# Substitutions in a minibinder against an HNH domain protein

The target was an HNH domain-containing protein from Alphaproteobacteria, possibly a single domain of a longer chain. Its site combined exposed hydrophobic helical surfaces with a histidine-rich patch and scattered basic side chains. All structures were modelled, and whether a substitution strengthened, weakened or maintained binding was decided by computation, without measurement.

Target sequence: MAGKGIDVITTFCCMPKINVRYTVASKEQRDQRRNYYHDVVRKQFASHLATHHAEKLRILGIPEEQITIMRDRGEGPEGYNIHHKIPLHAGGTNDFSNLILMRADLHCHLHRFVDAKILGLKVGKSRDVVLPFLEGEVCFMQPWKQPGWNPNAPLPVPPSSCWG

Starting binder, 92 residues: MSIREQILETLAEMIGVNPSKYDADNNNDLLRLAMILSRRGVYILSYNDDDDDDDDRSYRIPLLEFLAFLLEDGEENEETFSEFLKALRRRR

Predicted complex (target, then binder):
Amino acid sequence: MAGKGIDVITTFCCMPKINVRYTVASKEQRDQRRNYYHDVVRKQFASHLATHHAEKLRILGIPEEQITIMRDRGEGPEGYNIHHKIPLHAGGTNDFSNLILMRADLHCHLHRFVDAKILGLKVGKSRDVVLPFLEGEVCFMQPWKQPGWNPNAPLPVPPSSCWG
Amino acid sequence: MSIREQILETLAEMIGVNPSKYDADNNNDLLRLAMILSRRGVYILSYNDDDDDDDDRSYRIPLLEFLAFLLEDGEENEETFSEFLKALRRRR
């Protein structure tokens, strides 16, 4: 527990945000979109990233061998997840504009952030929540607009407290 | 009593400290109490039946992280604060 939670808190508290009217989609719709994502779209997006955004993948430090596998087989790179900017749980789509490649550890913490905001929200109900603003198709850990952040670096130590 | 004051009293009760020594409108006071409980292993279990990348899991969110995320939204999110208070009262 020792320091990792603090670093994650500071990272998300300092990220640019967007107001979202979060409406929980029916389980049937979410399951249909999730199945189609896994059957079709995930591979297409991974190949798309390797074909059209290879330089960004190299900046992340993804080996050429993995970039080739992404392009040819549609397999996502090790240590990364593809995230829906508007979650499927919220009725988000599988459009590439709603997808972003993200480190798996950051993705896990992002889900915790979202889950805290929507605690207790039931199917068909809405809540106005403030979520991180994610831009582009490749996430470099910090808001990529933030000055001084090196996209090839490990998750930086966040600036001093966002707690107050 | 405000929702923030109810959260403060609940946190203080769980720790065993006097809530009158803390200010419910001071985010750092609430976060300090949540940190103590997090170090004792207190967490909120999230409802995660939809994971973007095939990872369909419940998350154990340490209390410090949970509260920090809520406090970022401020008072406008009274519904979320109320759900947090319910979850606190259930205690793990």

In the starting model, binder helix 3 lay against target I9, F12, R112, F113 and A116. An aspartate-rich loop between the binder's strands reached target R30, H38 and H89, while helix 4 met target L119, G120 and R127. Each design was compared with its parent sequence, meaning the best one up to that point.

## The binder's charged contacts

Relative to the parent sequence, L31S + D53E + E79Q seemed to disfavor complex formation in the model. Binder L31 had made no steady contact, D53 had rested against target N81, and E79 had formed a salt bridge with target R127. Glutamine cannot supply that charge pairing, but the variant could not be placed reliably on the target, so its contacts and the responsible substitution remained unknown.

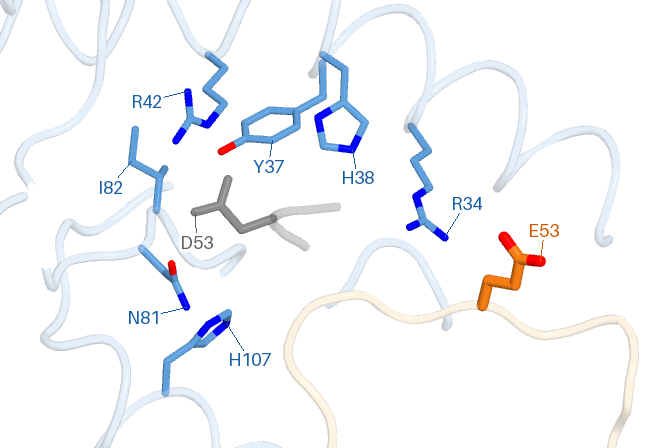
D53E laid onto the earlier pose near target H38, R42 and N81, with the old side chain gray, the new one orange and target residues blue. Each close-up shows one of several predicted models, with close polar atoms joined by dashes; the description keeps to bonds found in a majority of the models.

The E72D variant's predicted affinity probably rose above the parent's. In the loop after binder helix 3, glutamate had touched target C13 and paired with target K17. Aspartate gave up the C13 contact but kept the salt bridge, suggesting that a shorter acid was enough to reach the lysine. The contacts did not explain why it did better. E72D was carried forward.

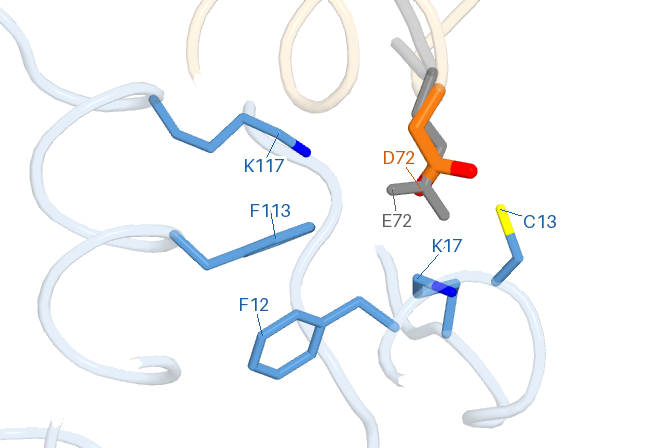
E72D beside target C13, K17 and K117.

## The acidic loop and the segments around it

The computed effect of L31F + D52Q on binding was strongly unfavorable. Position 31 in binder helix 2 stayed clear of the target with either side chain. In the new parent, binder D52 had hydrogen-bonded to target H111, whereas glutamine found no steady partner. Binder Y59 also left target R112, and binder L70 left target A116. Losing the loop's bond may have mattered, although a bulkier residue at 31 could also have disturbed the fold.

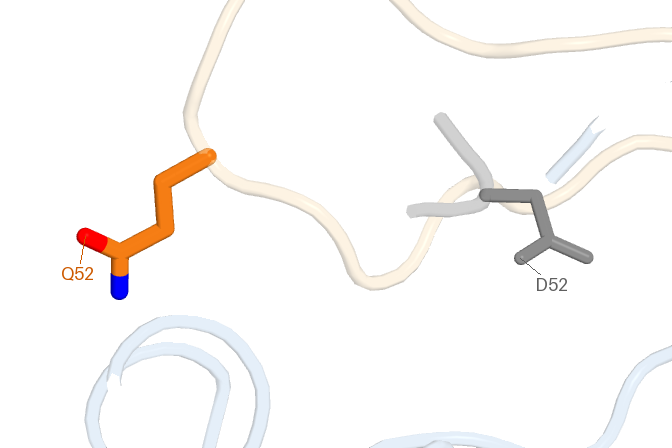
D52Q with the old binder laid onto the new pose and no target residue close enough to be drawn.

Compared with the parent, Y47K was predicted to disfavor complex formation. Neither side chain held a steady target contact from the start of the acidic loop, and the backbone of binder F69 actually gained a hydrogen bond to target K117. The contacts therefore left the decline unexplained, though adding positive charge near a basic surface was one possible cause.

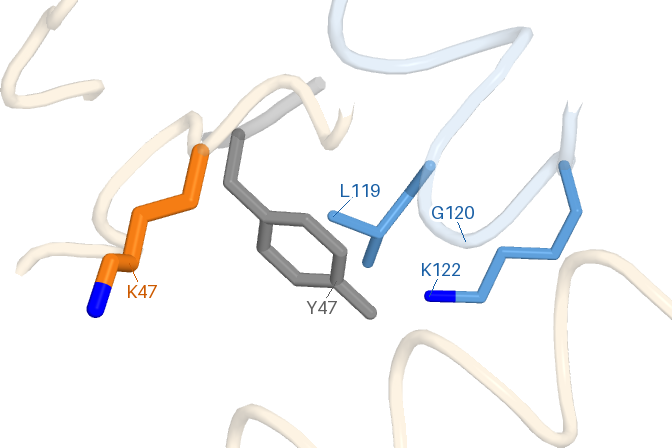
Y47K near target L119, G120 and K122.

With Y47K + R60P, predicted affinity probably sank far below the parent's. Binder K47 again had no steady partner, and position 60 in strand 2 only grazed target R112 before and after. Binder D52 and Y59 both lost target H111, and binder L70 lost target A116. Since this was worse than Y47K alone, proline apparently added to the damage, perhaps because its restricted backbone and missing amide hydrogen suit a strand poorly.

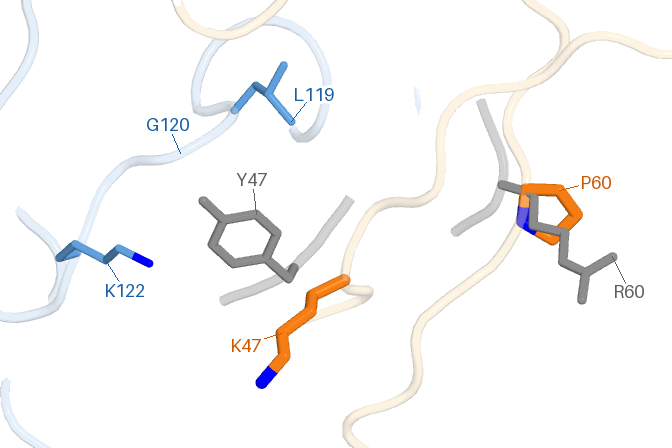
Y47K + R60P, with target L119, G120 and K122 drawn.

D53H had an unfavorable computed effect on binding. The aspartate had only brushed target H38, and histidine made no steady contact. However, the binder shifted, losing its D52 hydrogen bond to target H111 and its L70 packing against target A116. The cost seemed to come indirectly, through how this loop sat on the target.

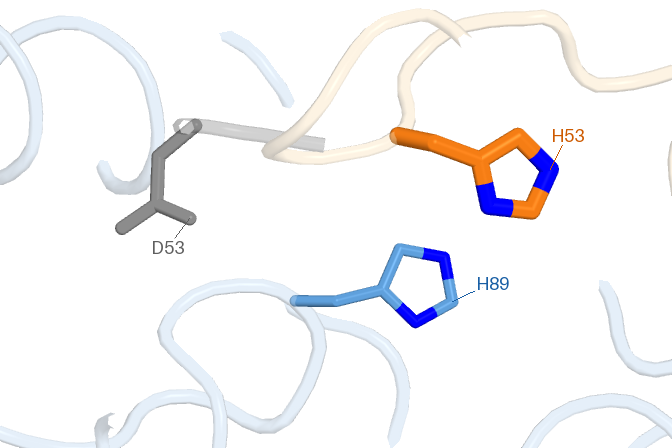
D53H near target H89, with the old binder laid onto the new pose.

Against the parent, L64G seemed to disfavor the modelled complex. Leucine in binder helix 3 had rested on target I9, and glycine had no side chain to cover that hydrophobic surface. Glycine also tends to destabilize helices. New hydrogen bonds from the acidic loop to target I82 and H84 apparently did not compensate.

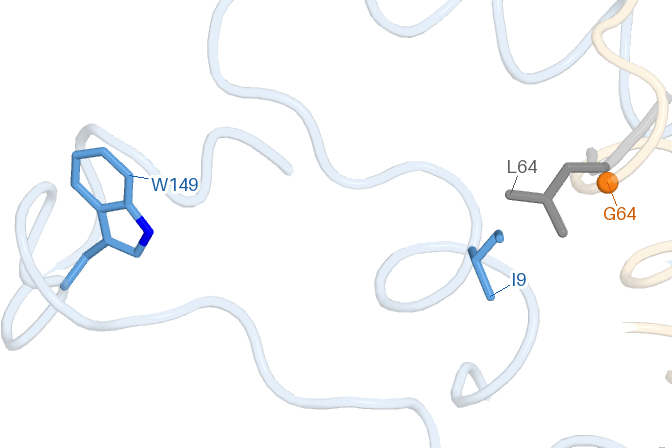
L64G beside target I9 and W149.

The N48S + D53H variant's computed affinity probably stayed level with the parent's. Binder N48 had only skimmed target H89 and D115, whereas serine hydrogen-bonded to D115. Binder H53 lightly touched target R34, H38 and N81. Binder D49 and D51 gained salt bridges to target R34, while binder D52 and Y59 lost target H111. N48S thus appeared to offset the cost of D53H, but the parent was retained.

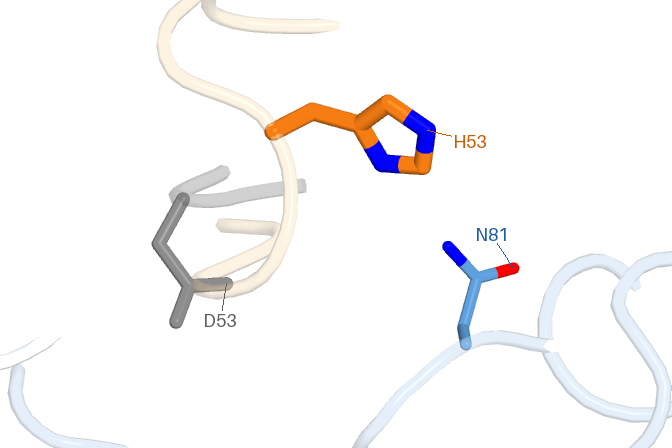
D53H near target N81, with the old binder laid onto the new pose.

## The helical face and the histidine patch

For M35W + L64M + E65K, the predicted effect on binding was unfavorable. Binder position 35 went from no steady contact to grazing target P156. In a shifted pose, binder M64 packed against that proline, whereas leucine had covered target I9. Binder E65 had lain loosely by target V8 and R112, but lysine only brushed target G5. Leaving I9 and introducing a positive charge near R112 were both plausible liabilities, though neither was isolated.

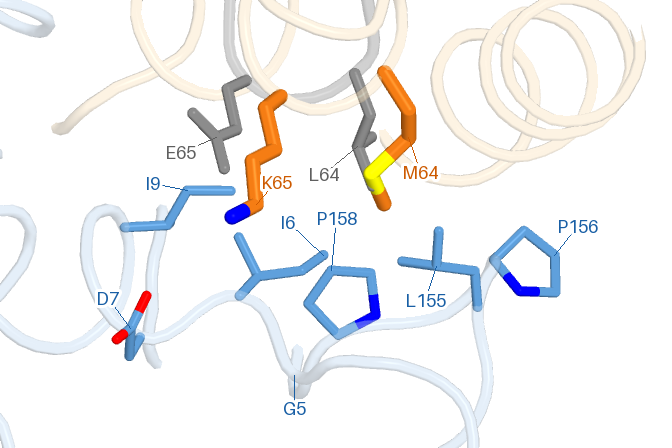
L64M + E65K near target G5, I9 and P156.

Relative to the parent, R32F + D50L was expected to disfavor complex formation. Binder position 32 had no steady target contact in either form. Binder D50 had formed a salt bridge with target R30, while leucine settled against target H89, H111 and V114. Binder D49 gained a salt bridge to target R34 but also approached the like-charged target D31, and binder D52 lost target H111. The new packing may not have repaid those polar costs, although R32F could have contributed.

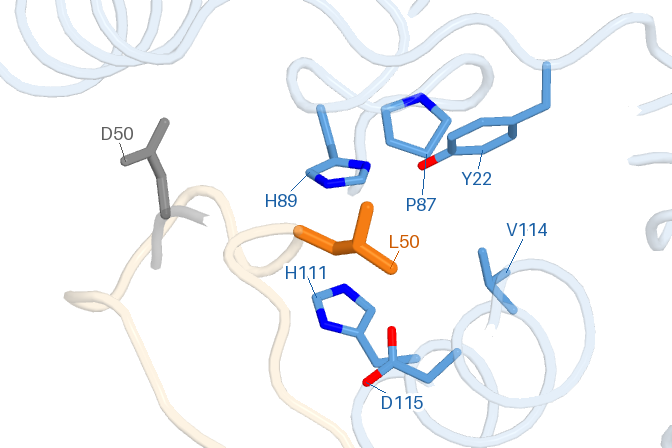
D50L near target H89, H111 and V114, with the old binder laid onto the new pose.

The predicted affinity of F66L + F69V + D72E probably matched the parent's. Binder L66 kept phenylalanine's contacts with target A116 and L119. Binder V69 retained target F113 and A116, lost R112 and added I9 and K117. The glutamate at binder position 72 touched target C13 and paired with K117 in place of K17. The pose shifted, bringing binder R57 and Y59 against target W163. Smaller hydrophobic residues thus seemed tolerable in this combination, but the parent stayed in place.

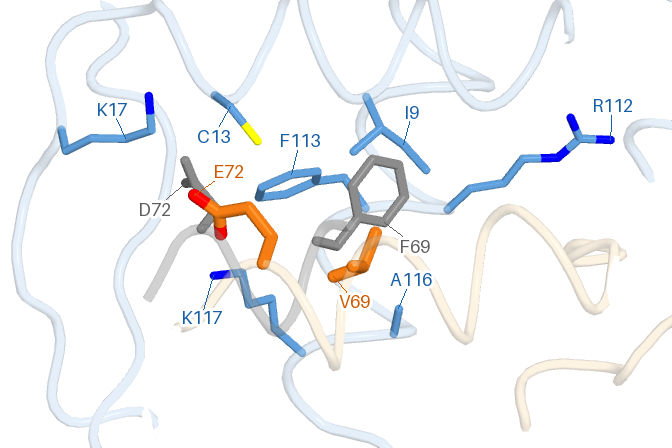
F69V + D72E among target I9, C13, F113, A116 and K117.

D53G + E83K had a strongly unfavorable predicted effect on binding. Binder position 53 merely exchanged a light touch on target H38 for one on R34. In binder helix 4, lysine lay against target L119 and G120 just as glutamate had, while binder L70 lost target A116. These small changes did not account for so large a drop. A floppier loop or a less negative binder facing a basic site might have been responsible.

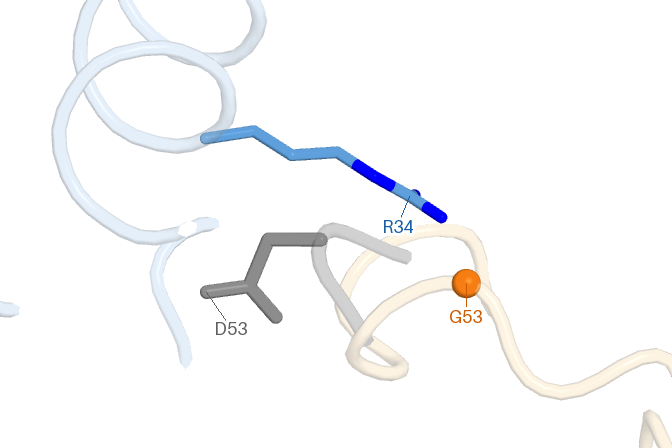
D53G near target R34, with the old binder laid onto the new pose.

Compared with the parent, N48S + D49S + D53H seemed to strongly favor the modelled complex. Binder position 48 stayed loosely beside target H89 and D115, and H53 had no steady contact. Binder D49 had lacked a steady partner, but S49 packed against target H89 and hydrogen-bonded to H111 and D115, also engaging D115 through its backbone. As the pose shifted, binder D50 and D51 gained hydrogen bonds to target H111 and H89, while binder S46 released D115 and D52 released H111.

Because N48S + D53H had been neutral, D49S accounted for the gain in this background. A small hydroxyl can donate a hydrogen bond to target D115, where an aspartate would be repelled, which plausibly let the loop settle there. All three substitutions were carried forward.

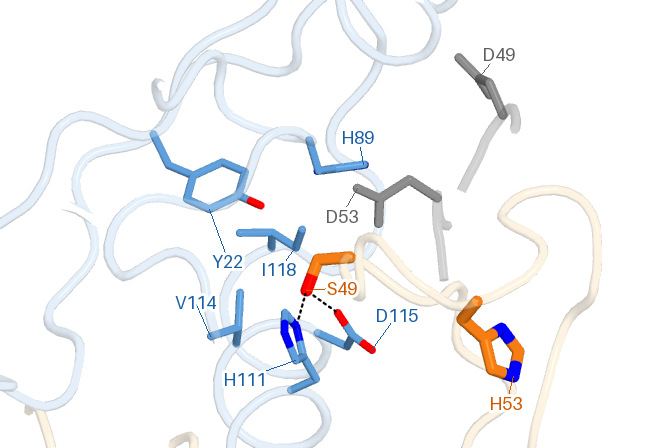
D49S + D53H with target H89, H111 and D115, the old binder laid onto the new pose.

## The binder's helices and first strand

The L63V + L70I variant's predicted affinity probably fell below that of the new parent. Position 63 in binder helix 3 had no steady target contact either way. Binder L70 had grazed target A116 and K117, and isoleucine grazed only A116. Elsewhere, binder Y59 lost its hydrogen bond to target D115, binder D51 lost its bond to target H89, and binder I44 left target L119. Both new residues branch close to the backbone and suit helices less well than leucine, so the cost may have arisen within the binder.

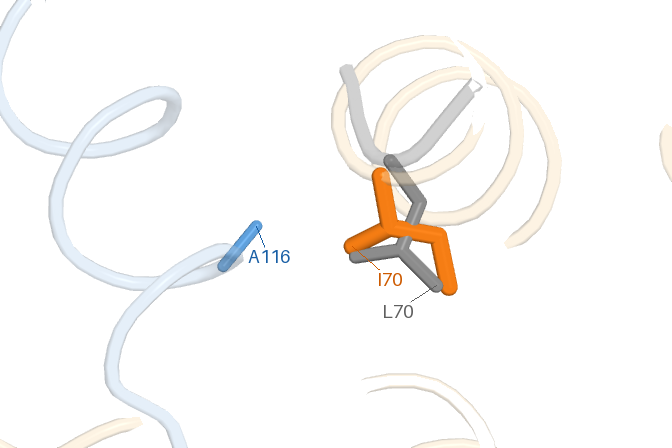
L70I from the L63V + L70I design beside target A116.

The computed effect of L45Q + L63V + L70I on binding was unfavorable. Position 45 in binder strand 1 barely reached target L119 as either leucine or glutamine. The helix substitutions behaved as before, with the same losses at binder I44, D51 and Y59. Binder S46 bonded to target D115, but adding L45Q brought no evident rescue.

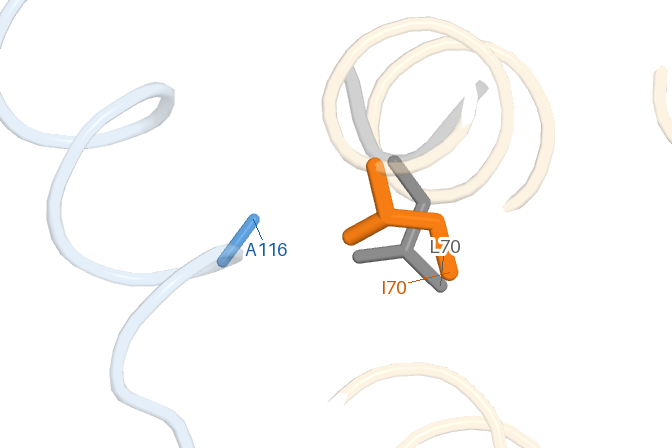
L70I from the L45Q + L63V + L70I design beside target A116.

Relative to the parent, S46D + D55N + E79I was predicted to disfavor complex formation severely. No trustworthy pose emerged, so only the old contacts offered clues. Binder S46 had lain near target D115, an unpromising neighbor for another acid. Binder D55 and E79 had formed salt bridges with target R30 and R127, respectively, which neutral replacements could not preserve. Any of these substitutions could have contributed.

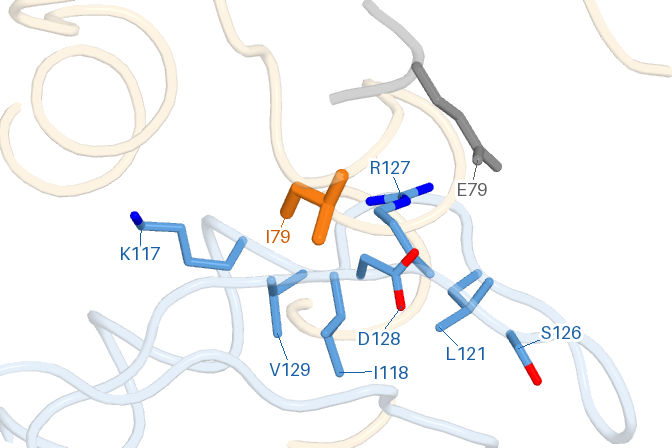
E79I laid onto the earlier pose near target K117, I118 and R127.

With E65M + D73G, computed affinity probably climbed above the parent's. Binder E65 had by now paired with target R112, and methionine traded that salt bridge for packing against target V8. Binder D73 had rested on target V130, while glycine only brushed V130 and K17. The backbone of binder L70 gained a hydrogen bond to target K117, and binder D72 gained one to the backbone of target C13. Methionine may have suited the hydrophobic helix face, and glycine may have eased the loop's turn, but their effects were not separated. Both were carried forward.

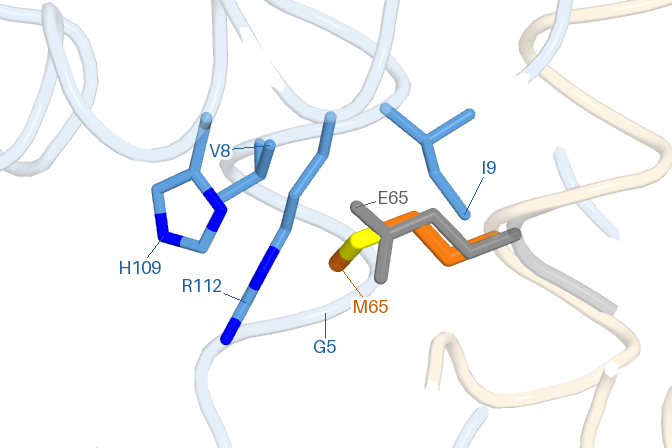
E65M among target V8, I9 and R112.

R39E had essentially no predicted effect on binding. Neither residue at this position in binder helix 2 made a steady target contact, consistent with the charge reversal being tolerated. It was not kept.

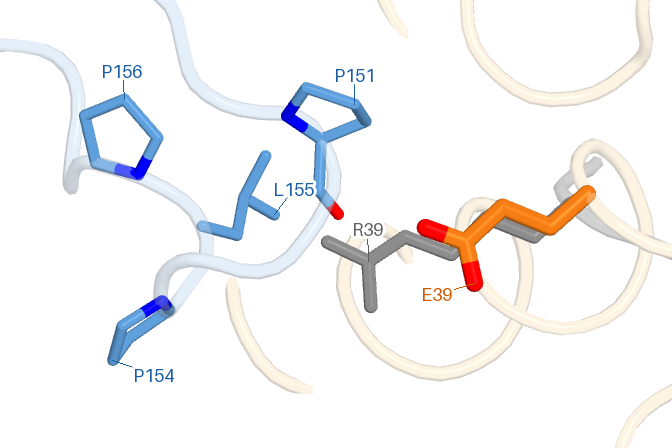
R39E near target P151, P154, L155 and P156.

## What the target wants from a binder

The best design carried N48S + D49S + D53H + E65M + E72D + D73G and was predicted to bind far better than the starting binder, with a confidently modelled interface.

Final binder sequence: MSIREQILETLAEMIGVNPSKYDADNNNDLLRLAMILSRRGVYILSYSSDDDHDDDRSYRIPLLMFLAFLLDGGEENEETFSEFLKALRRRR

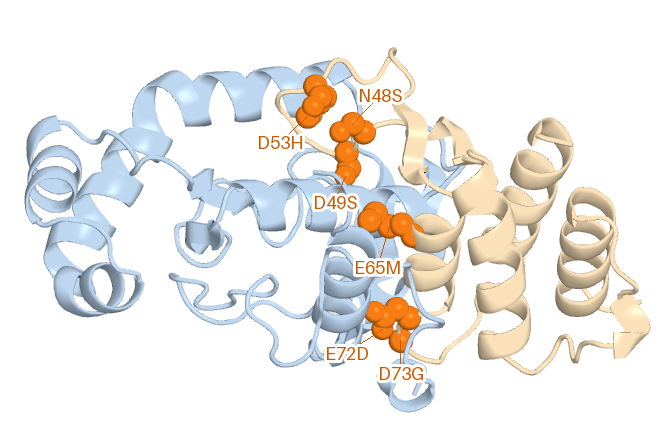
The whole final complex, with the target pale blue, the binder pale orange and side chains that differ from the start shown as orange spheres.

The predictions most clearly favored a small hydrogen-bond donor at binder position 49, serine here, facing target H89, H111 and D115 in the background of S48 and H53. Binder Y59 supported this patch by bonding to target D115 and packing against R112.

They also favored a hydrophobic face on binder helix 3, with L64 on target I9, M65 on V8, F66 on A116 and L119, and F69 against F12 and F113. Aromatic rings at 66 and 69 did not appear essential. Around that face, the preferred design placed binder acids opposite target bases: D55 with R30, a short D72 with K17, and E79 with R127. Glycine at binder position 73 was favored together with M65.

The predictions argued against glycine at binder position 64, lysine at 47, proline at 60, D53H on its own and the L63V + L70I pair. Designs that replaced binder D50, D52, D55, E79 or E83 also fared worse, but always carried other substitutions, so the case for keeping those acids was less certain.